Designing a nanobody against S-adenosylmethionine decarboxylase

The target is S-adenosylmethionine decarboxylase: MWGQHLILDLGDCDREAIKDPNRIRRFSSDLVDAIDMKAFGDPVLEHFATHDPQASGYTLVQLIETSNITAHFAEQSGDVYLDVFSCRAFPEEKAIAVCEKYFAPRHIKRTSLMRGTQRTPASNAA

The starting nanobody, numbered sequentially rather than by an antibody scheme: EVQLVESGGGLVQPGGSLRLSCAASRFTFSSSRMYWVRQAPGKGLEWVSEINLDFNTKKYPDSVKGRFTISRDNAKNTLYLQMNSLRPEDTAVYYCAAEQLKKDGNDYTLVEYRGQGTLVTVSS

Predicted complex (target, then binder):
Amino acid sequence: MWGQHLILDLGDCDREAIKDPNRIRRFSSDLVDAIDMKAFGDPVLEHFATHDPQASGYTLVQLIETSNITAHFAEQSGDVYLDVFSCRAFPEEKAIAVCEKYFAPRHIKRTSLMRGTQRTPASNAA
Amino acid sequence: EVQLVESGGGLVQPGGSLRLSCAASRFTFSSSRMYWVRQAPGKGLEWVSEINLDFNTKKYPDSVKGRFTISRDNAKNTLYLQMNSLRPEDTAVYYCAAEQLKKDGNDYTLVEYRGQGTLVTVSS
């Protein structure tokens, strides 16, 4: 295993919270701390895609010393698509708690992956 | 499991005031959405007020805005609804409700809790 990749799809979040750039910046800082990581520089936070209502909203990119955090805040649907990728293990439950604190999602779809290049012999599924 | 108990309902004249309380147990207020809904006789549920994320995020429909104030005290696990300038149309059973995100397998889903209600009657 080379790295841990947490994918969180936050459904129907608080609409004021996901449109608030200052709250999103605080979220980024608190998330990095909660997963025991160190930020590498300031987060990139941009509001774009205003010509496409389904895609319109903020996008966050926070480099961390062990890889990155990215998220898109879809303001019309109230959904957030978050990725946390690190070559060091991190506590996923703490990341989820920060998401709940900052954006109050009505549901969370969680996908957790272990990343690594490896070759496994072809299955002997006979 | 969450328990919500409303109190403070009663009979009041038009123009009067009431303060409803909702005592919560087995549940942490600090990150939960809480709200008041009401049901007038023979009608469906109507959203009345919402408080969310912290003490500064409060929402009201136009029908009660300026007359009703929601608040909460996290240390006491208590939600309040201050109702002023009451009208006969405000007659209803008032329910306290809370939303809590619960783990369901690998995912998390919202569970809603609602109290038994407290009757508010506004009439001469």
């Amino acid at each position: 295993m080379w790295g841990q990749h947490l994918i969180l799809d936050l459904g129907d979040c608080d609409r004021e919270a996901i449109k608030d750039p200052n709250r999103i910046r605080r979220f980024s800082s608190d998330l990095v701390d909660a997963i025991d990581m160190k930020a590498f520089g300031d987060p990139v936070l941009e509001h774009f895609a205003t010509h496409d209502p389904q895609a319109s909203g903020y996008t966050l990119v926070q480099l961390i010393e062990t890889s990155n955090i990215t998220a898109h805040f879809a303001e019309q649907s109230g959904d957030v698509y978050l990725d946390v990728f690190s070559c060091r293990a991190f506590p996923e439950e703490k990341a989820i708690a920060v998401c709940e604190k900052y954006f109050a999602p009505r549901h969370i779809k969680r996908t957790s992956l272990m990343r690594g290049t490896q070759r496994t012999p072809a299955s002997n599924a006979a | 499991e969450v328990q919500l108990v409303e109190s403070g309902g009663g009979l009041v004249q038009p123009g009067g005031s009431l303060r409803l309380s909702c005592a919560a147990s087995r549940f942490t207020f600090s990150s939960s959405r809480m709200y008041w809904v009401r049901q007038a006789p023979g009608k469906g549920l109507e959203w009345v007020s919402e408080i969310n994320l912290d003490f500064n995020t409060k929402k009201y429909p136009d029908s009660v805005k300026g007359r009703f104030t929601i608040s909460r005290d996290n240390a006491k696990n208590t939600l309040y609804l201050q109702m002023n300038s009451l009208r006969p149309e405000d007659t209803a059973v008032y329910y306290c409700a809370a939303e809590q995100l619960k783990k369901d397998g690998n995912d998390y889903t919202l569970v809603e809790y609602r109290g038994q209600g407290t009757l508010v009657t506004v009439s001469s």

All structures and binding effects here are computed predictions, and none is an experimental finding.

1. The first variant changes Asn52 to Met in the binder's CDR2, where the asparagine hydrogen-bonds to target Asp14. The mutation is predicted to make the nanobody bind far better, and this becomes the current lead. Met52 rests against Asp14, while binder Arg33, Thr57 and Lys59 gain polar contacts with target Glu100, Arg23 and Glu16, respectively. The benefit may come from the surrounding surface settling into a better fit.

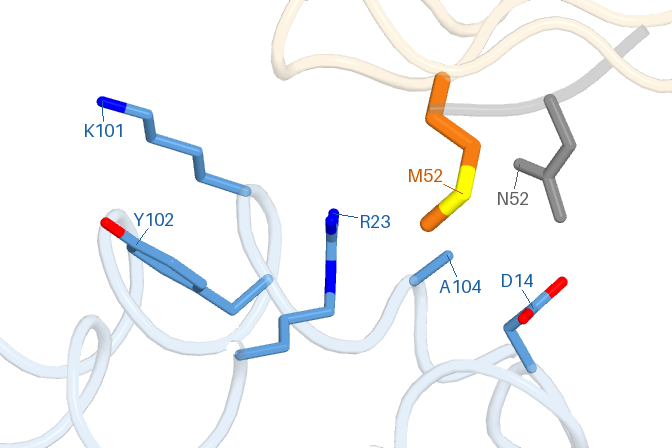
Asn52 to Met near target Asp14, Arg23 and Ala104, with the old side chain gray, the new one orange and target residues blue. Here and below, any dashes link polar atoms that lie close in one sampled model; the text follows the consensus of the predictions, so the two can differ.

2. Next is binder Asp54 to Ile. The aspartate forms a salt bridge with target Arg23 and lies against target Lys101. Once isoleucine is introduced, the nanobody becomes a far weaker binder in the model, so the current lead stays. Ile54 still touches Lys101 but cannot pair with Arg23, and binder Arg33 loses several contacts. The missing negative charge is a likely cause.

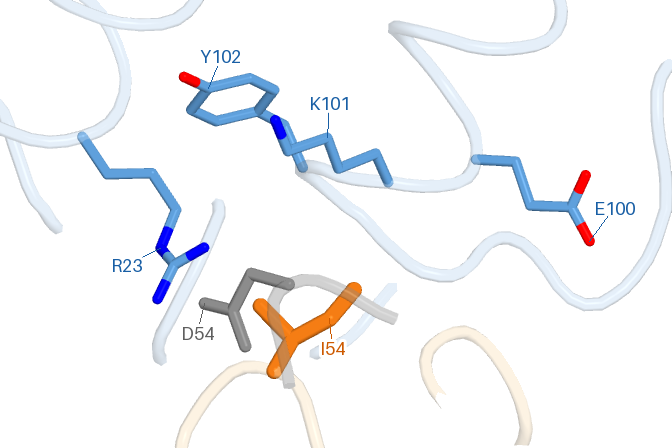
Asp54 to Ile, with target Arg23, Glu100, Lys101 and Tyr102.

3. In CDR3, Leu110 to Ala shortens a side chain that leans on target Arg106. The predicted interaction keeps about the strength of the current lead, and the mutation is not adopted. Ala110 still touches Arg106 and adds a backbone hydrogen bond to it, while binder Arg33 and Glu112 lose salt bridges. Gains and losses may cancel, and leucine's bulk appears dispensable.

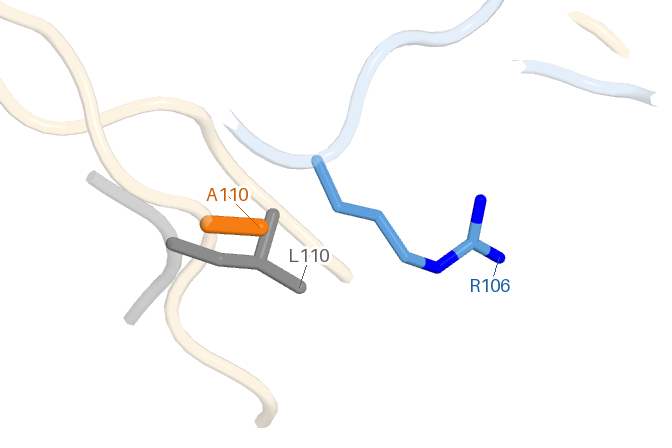
Leu110 to Ala beside target Arg106.

4. This variant combines binder Asp54 to Tyr with Asn106 to Gln. Asp54 contacts target Arg23 and Lys101, and Asn106 hydrogen-bonds to target Arg110. The result is a weaker predicted binder than the current lead and is dropped. Tyr54 keeps the Lys101 contact without the Arg23 salt bridge, and Gln106 only grazes the target. Either loss could be responsible.

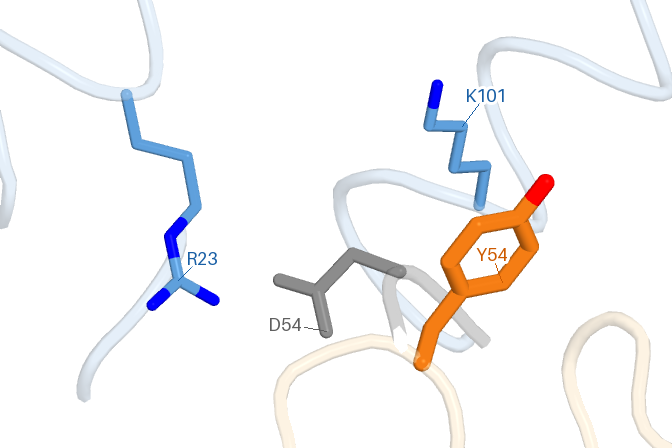
Asp54 to Tyr, with target Arg23 and Lys101.

5. Binder Glu99 to Leu now comes together with Leu110 to Ala. Both old residues touch target Arg106, Glu99 through a salt bridge. The pair improves predicted binding, and both mutations enter the current lead. Leu99 hardly reaches Arg106, Ala110 bonds to its backbone, and binder Met52 and Leu53 gain contacts with target Arg23 and Lys101, respectively. Since Ala110 alone is neutral, Leu99 probably makes the difference, at least in this pairing. Perhaps the salt bridge does not repay the cost of stripping water from the glutamate.

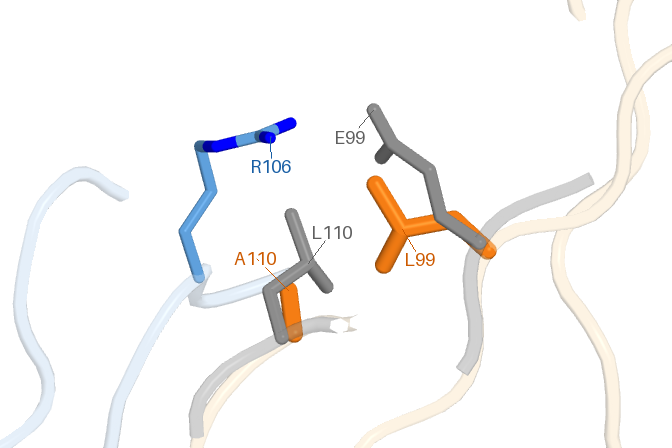
Glu99 to Leu and Leu110 to Ala around target Arg106.

6. Leu53 to Asn and Leu101 to Glu replace two binder leucines, the first touching target Glu100 and Lys101, the second target Glu100 and Ile108. With both introduced, the nanobody is expected to bind far more weakly, and neither is kept. The model cannot place this variant reliably, so its contacts are unknown. Lost hydrophobic contact and repulsion between binder Glu101 and target Glu100 are plausible causes.

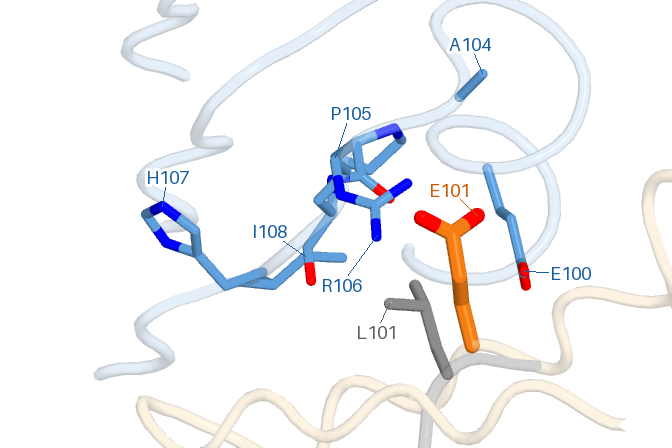
Leu101 to Glu, laid onto the earlier design's pose, with target Glu100, Arg106 and Ile108.

7. Here the binder takes Ser32 to Thr and Asp107 to Glu. Ser32, in CDR1, has no lasting target contact, while Asp107 touches target Lys109 and bonds to the backbone of target Arg110. The modelled interaction gains strength over the current lead, and both mutations are carried forward. Glu107 keeps the Lys109 contact and hydrogen-bonds to target His107, while binder Asn106 and Tyr108 gain contacts with Arg110. Glutamate's longer reach may help, though Thr32, still without a steady contact, could act indirectly.

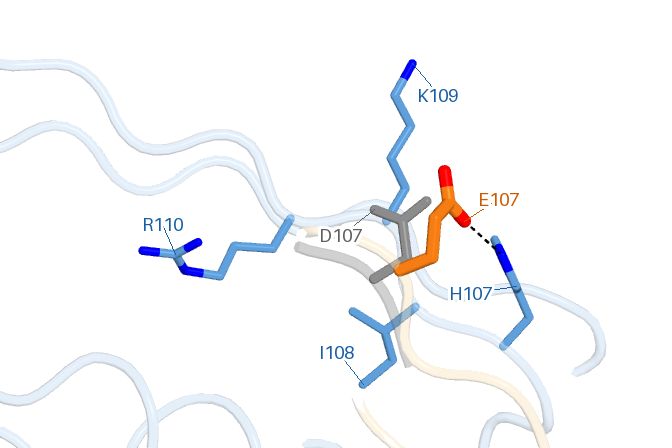
Asp107 to Glu, with target His107, Ile108, Lys109 and Arg110.

8. The next pair is binder Glu107 to Gln and Tyr108 to Asp. Glu107 contacts target His107 and Lys109, while Tyr108 hydrogen-bonds to target Glu93 and lies across target Ile96, Ile108 and Arg110. This variant is a much weaker predicted binder, so the current lead stands. Gln107 loses the His107 bond. Asp108 keeps a backbone bond to Ile108 and forms a salt bridge with Arg110, but the ring's contacts vanish. A small charged group probably suits the two isoleucines poorly.

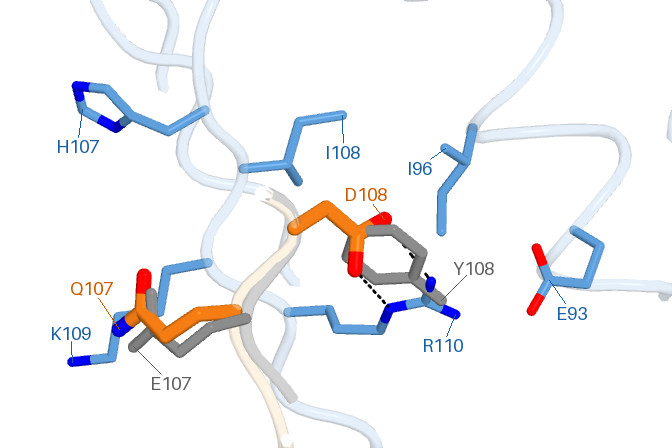
Glu107 to Gln and Tyr108 to Asp, with target Glu93, Ile96, His107, Ile108 and Arg110.

9. Binder Asn106 to Gly is paired with Tyr108 to Leu. Asn106 holds target Arg110 through two hydrogen bonds, and Tyr108 touches target Glu93, Ile96, Ile108 and Arg110. The mutations make predicted binding worse and are discarded. Gly106 scarcely meets Arg110, and Leu108 covers both isoleucines but misses Glu93 and Arg110. Hydrophobic contact alone may not replace tyrosine, although glycine could also loosen the loop.

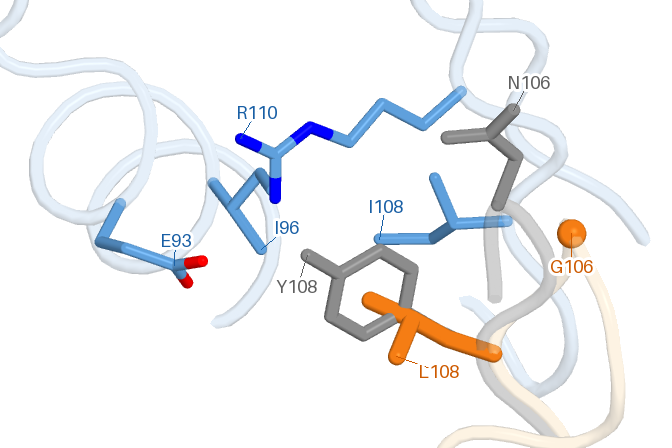
Asn106 to Gly and Tyr108 to Leu, with target Glu93, Ile96, Ile108 and Arg110.

10. Back in CDR2, the mutations are Leu53 to Trp and Asp54 to Pro. Both old residues touch target Lys101, and Asp54 pairs with target Arg23. With these in place, the nanobody becomes a far weaker binder in the prediction, leaving the current lead unchanged. Both new residues meet Lys101 and Pro54 adds target Tyr102, but the salt bridge is gone. That loss is shared by every Asp54 replacement, though tryptophan's bulk and proline's rigid backbone may contribute.

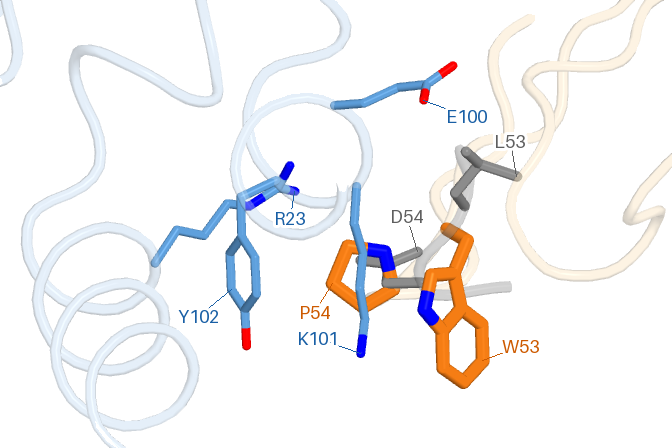
Leu53 to Trp and Asp54 to Pro, with target Arg23, Lys101 and Tyr102.

11. This variant carries binder Gln100 to Gly and Glu107 to Asp. Gln100 makes no consistent target contact, while Glu107 touches target His107 and Lys109. The computed interaction loses strength against the current lead, which is retained. Asp107 keeps Lys109 but loses His107, and binder Asn106 loses its backbone bond to target Arg110. This fits a preference for the longer acid, but added flexibility from glycine cannot be excluded.

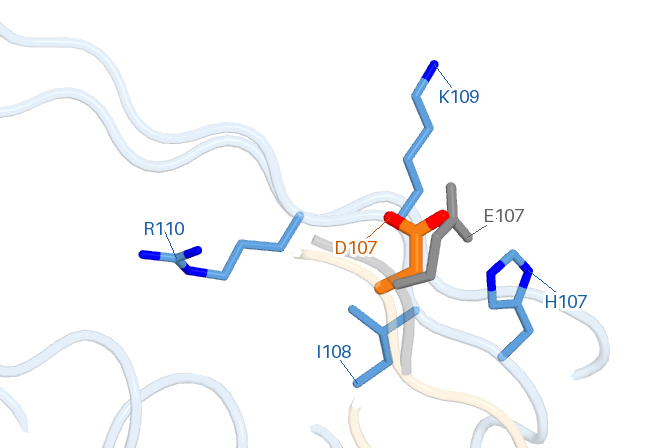
Glu107 to Asp, with target His107, Lys109 and Arg110.

12. Binder Asn106 to Trp is tested alone, replacing a residue that lies against target Arg110 and hydrogen-bonds to it twice. The variant is predicted to be a weaker binder and is set aside. Trp106 stays against Arg110 and keeps the backbone bond but loses the other, and binder Glu112 loses its salt bridge to target Arg106. A small polar amide seems to fit better than a large ring.

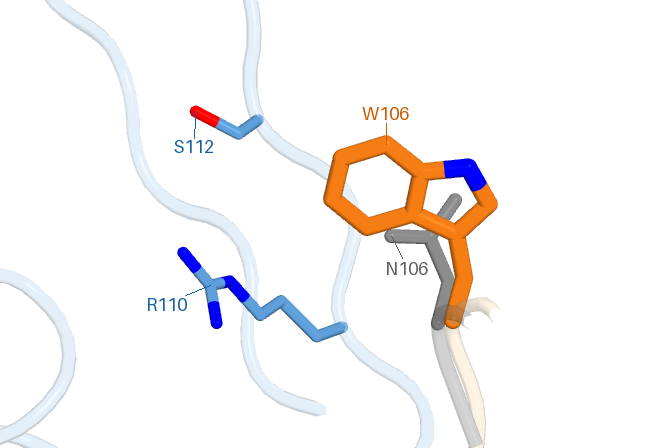
Asn106 to Trp, with target Arg110 and Ser112.

13. Lys59 to Gln and Glu112 to Gln change two charged binder residues. Lys59 forms salt bridges with target Asp14 and Glu16, and Glu112 with target Arg106. Together they make the nanobody bind worse in the model, and neither is adopted. Gln59 manages only a hydrogen bond to Asp14, and Gln112 just brushes Arg106. Lost charge pairing is the likely reason, though each site's share is unknown.

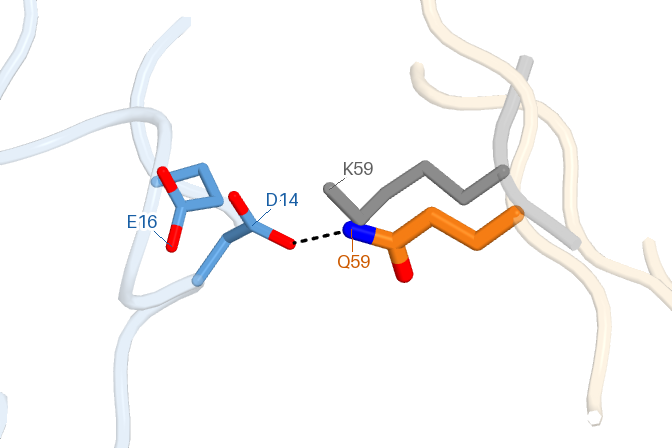
Lys59 to Gln, with target Asp14 and Glu16.

14. Binder Arg33 to Met comes with Glu107 to Leu. Arg33 hydrogen-bonds to the backbone of target Ala104 and Pro105, and Glu107 bonds to target His107 and touches target Lys109. Once both are introduced, the predicted binding becomes weaker, so the current lead holds. Met33 touches Ala104 and Leu107 touches Lys109, but neither makes the old hydrogen bonds. Polar groups appear to matter at one or both sites.

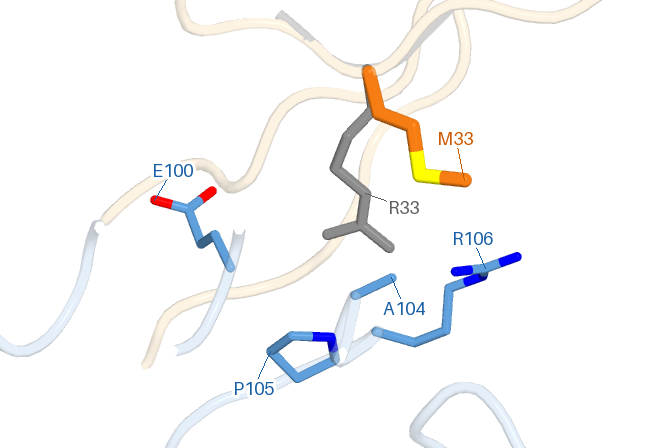
Arg33 to Met, with target Glu100, Ala104, Pro105 and Arg106.

15. Binder Thr57 to Trp is combined with Glu112 to Asp. Thr57 hydrogen-bonds to target Arg23, and Glu112 pairs with target Arg106. The modelled interaction loses strength against the current lead, and the variant is dropped. Asp112 keeps the salt bridge, while Trp57 spreads over target Asp14, Ala17, Arg23 and Ala104 without the hydrogen bond. The broader contact may not repay that loss, or the shorter acid may pair less well.

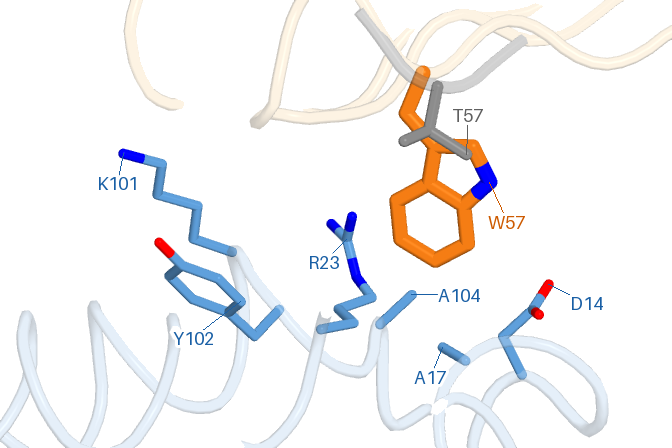
Thr57 to Trp, with target Asp14, Ala17, Arg23 and Ala104.

The best design overall is variant 7, carrying Ser32 to Thr, Asn52 to Met, Glu99 to Leu, Asp107 to Glu and Leu110 to Ala. It is predicted to bind far better than the starting nanobody, with a confidently modelled interface.

Its sequence is: EVQLVESGGGLVQPGGSLRLSCAASRFTFSSTRMYWVRQAPGKGLEWVSEIMLDFNTKKYPDSVKGRFTISRDNAKNTLYLQMNSLRPEDTAVYYCAALQLKKDGNEYTAVEYRGQGTLVTVSS

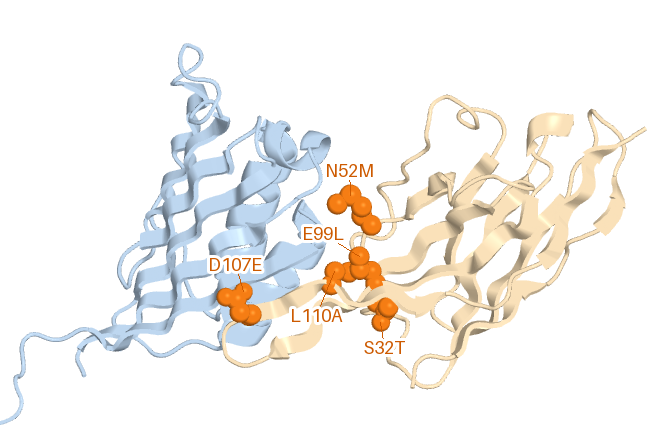
The final complex, with the target pale blue, the binder pale orange and side chains that differ from the start as orange spheres.

The predictions favor a binder that holds two parts of this target. In CDR2, they favor methionine at 52, the one mutation to give a large gain alone. Around it they prefer polar partners: Asp54 and Thr57 for target Arg23, and Lys59 for target Asp14 and Glu16. Binder Arg33 adds hydrogen bonds to the target backbone at Ala104 and Pro105.

In CDR3, they favor backbone pairing with the target strand from Arg106 to Arg110. The preferred binder side chains are a small amide at 106, glutamate at 107 and 112, and tyrosine at 108 to cover target Ile96 and Ile108 while reaching target Glu93. Alanine is enough at binder position 110, and alongside it leucine is preferred to glutamate at 99.

They disfavor removing the charge of binder Asp54, making binder Leu53 and Leu101 polar together, and trading hydrogen-bonding side chains for hydrophobic bulk. Many of these preferences rest on paired mutations, so those at binder positions 52, 54, 106 and 110, each tested alone, are the best supported.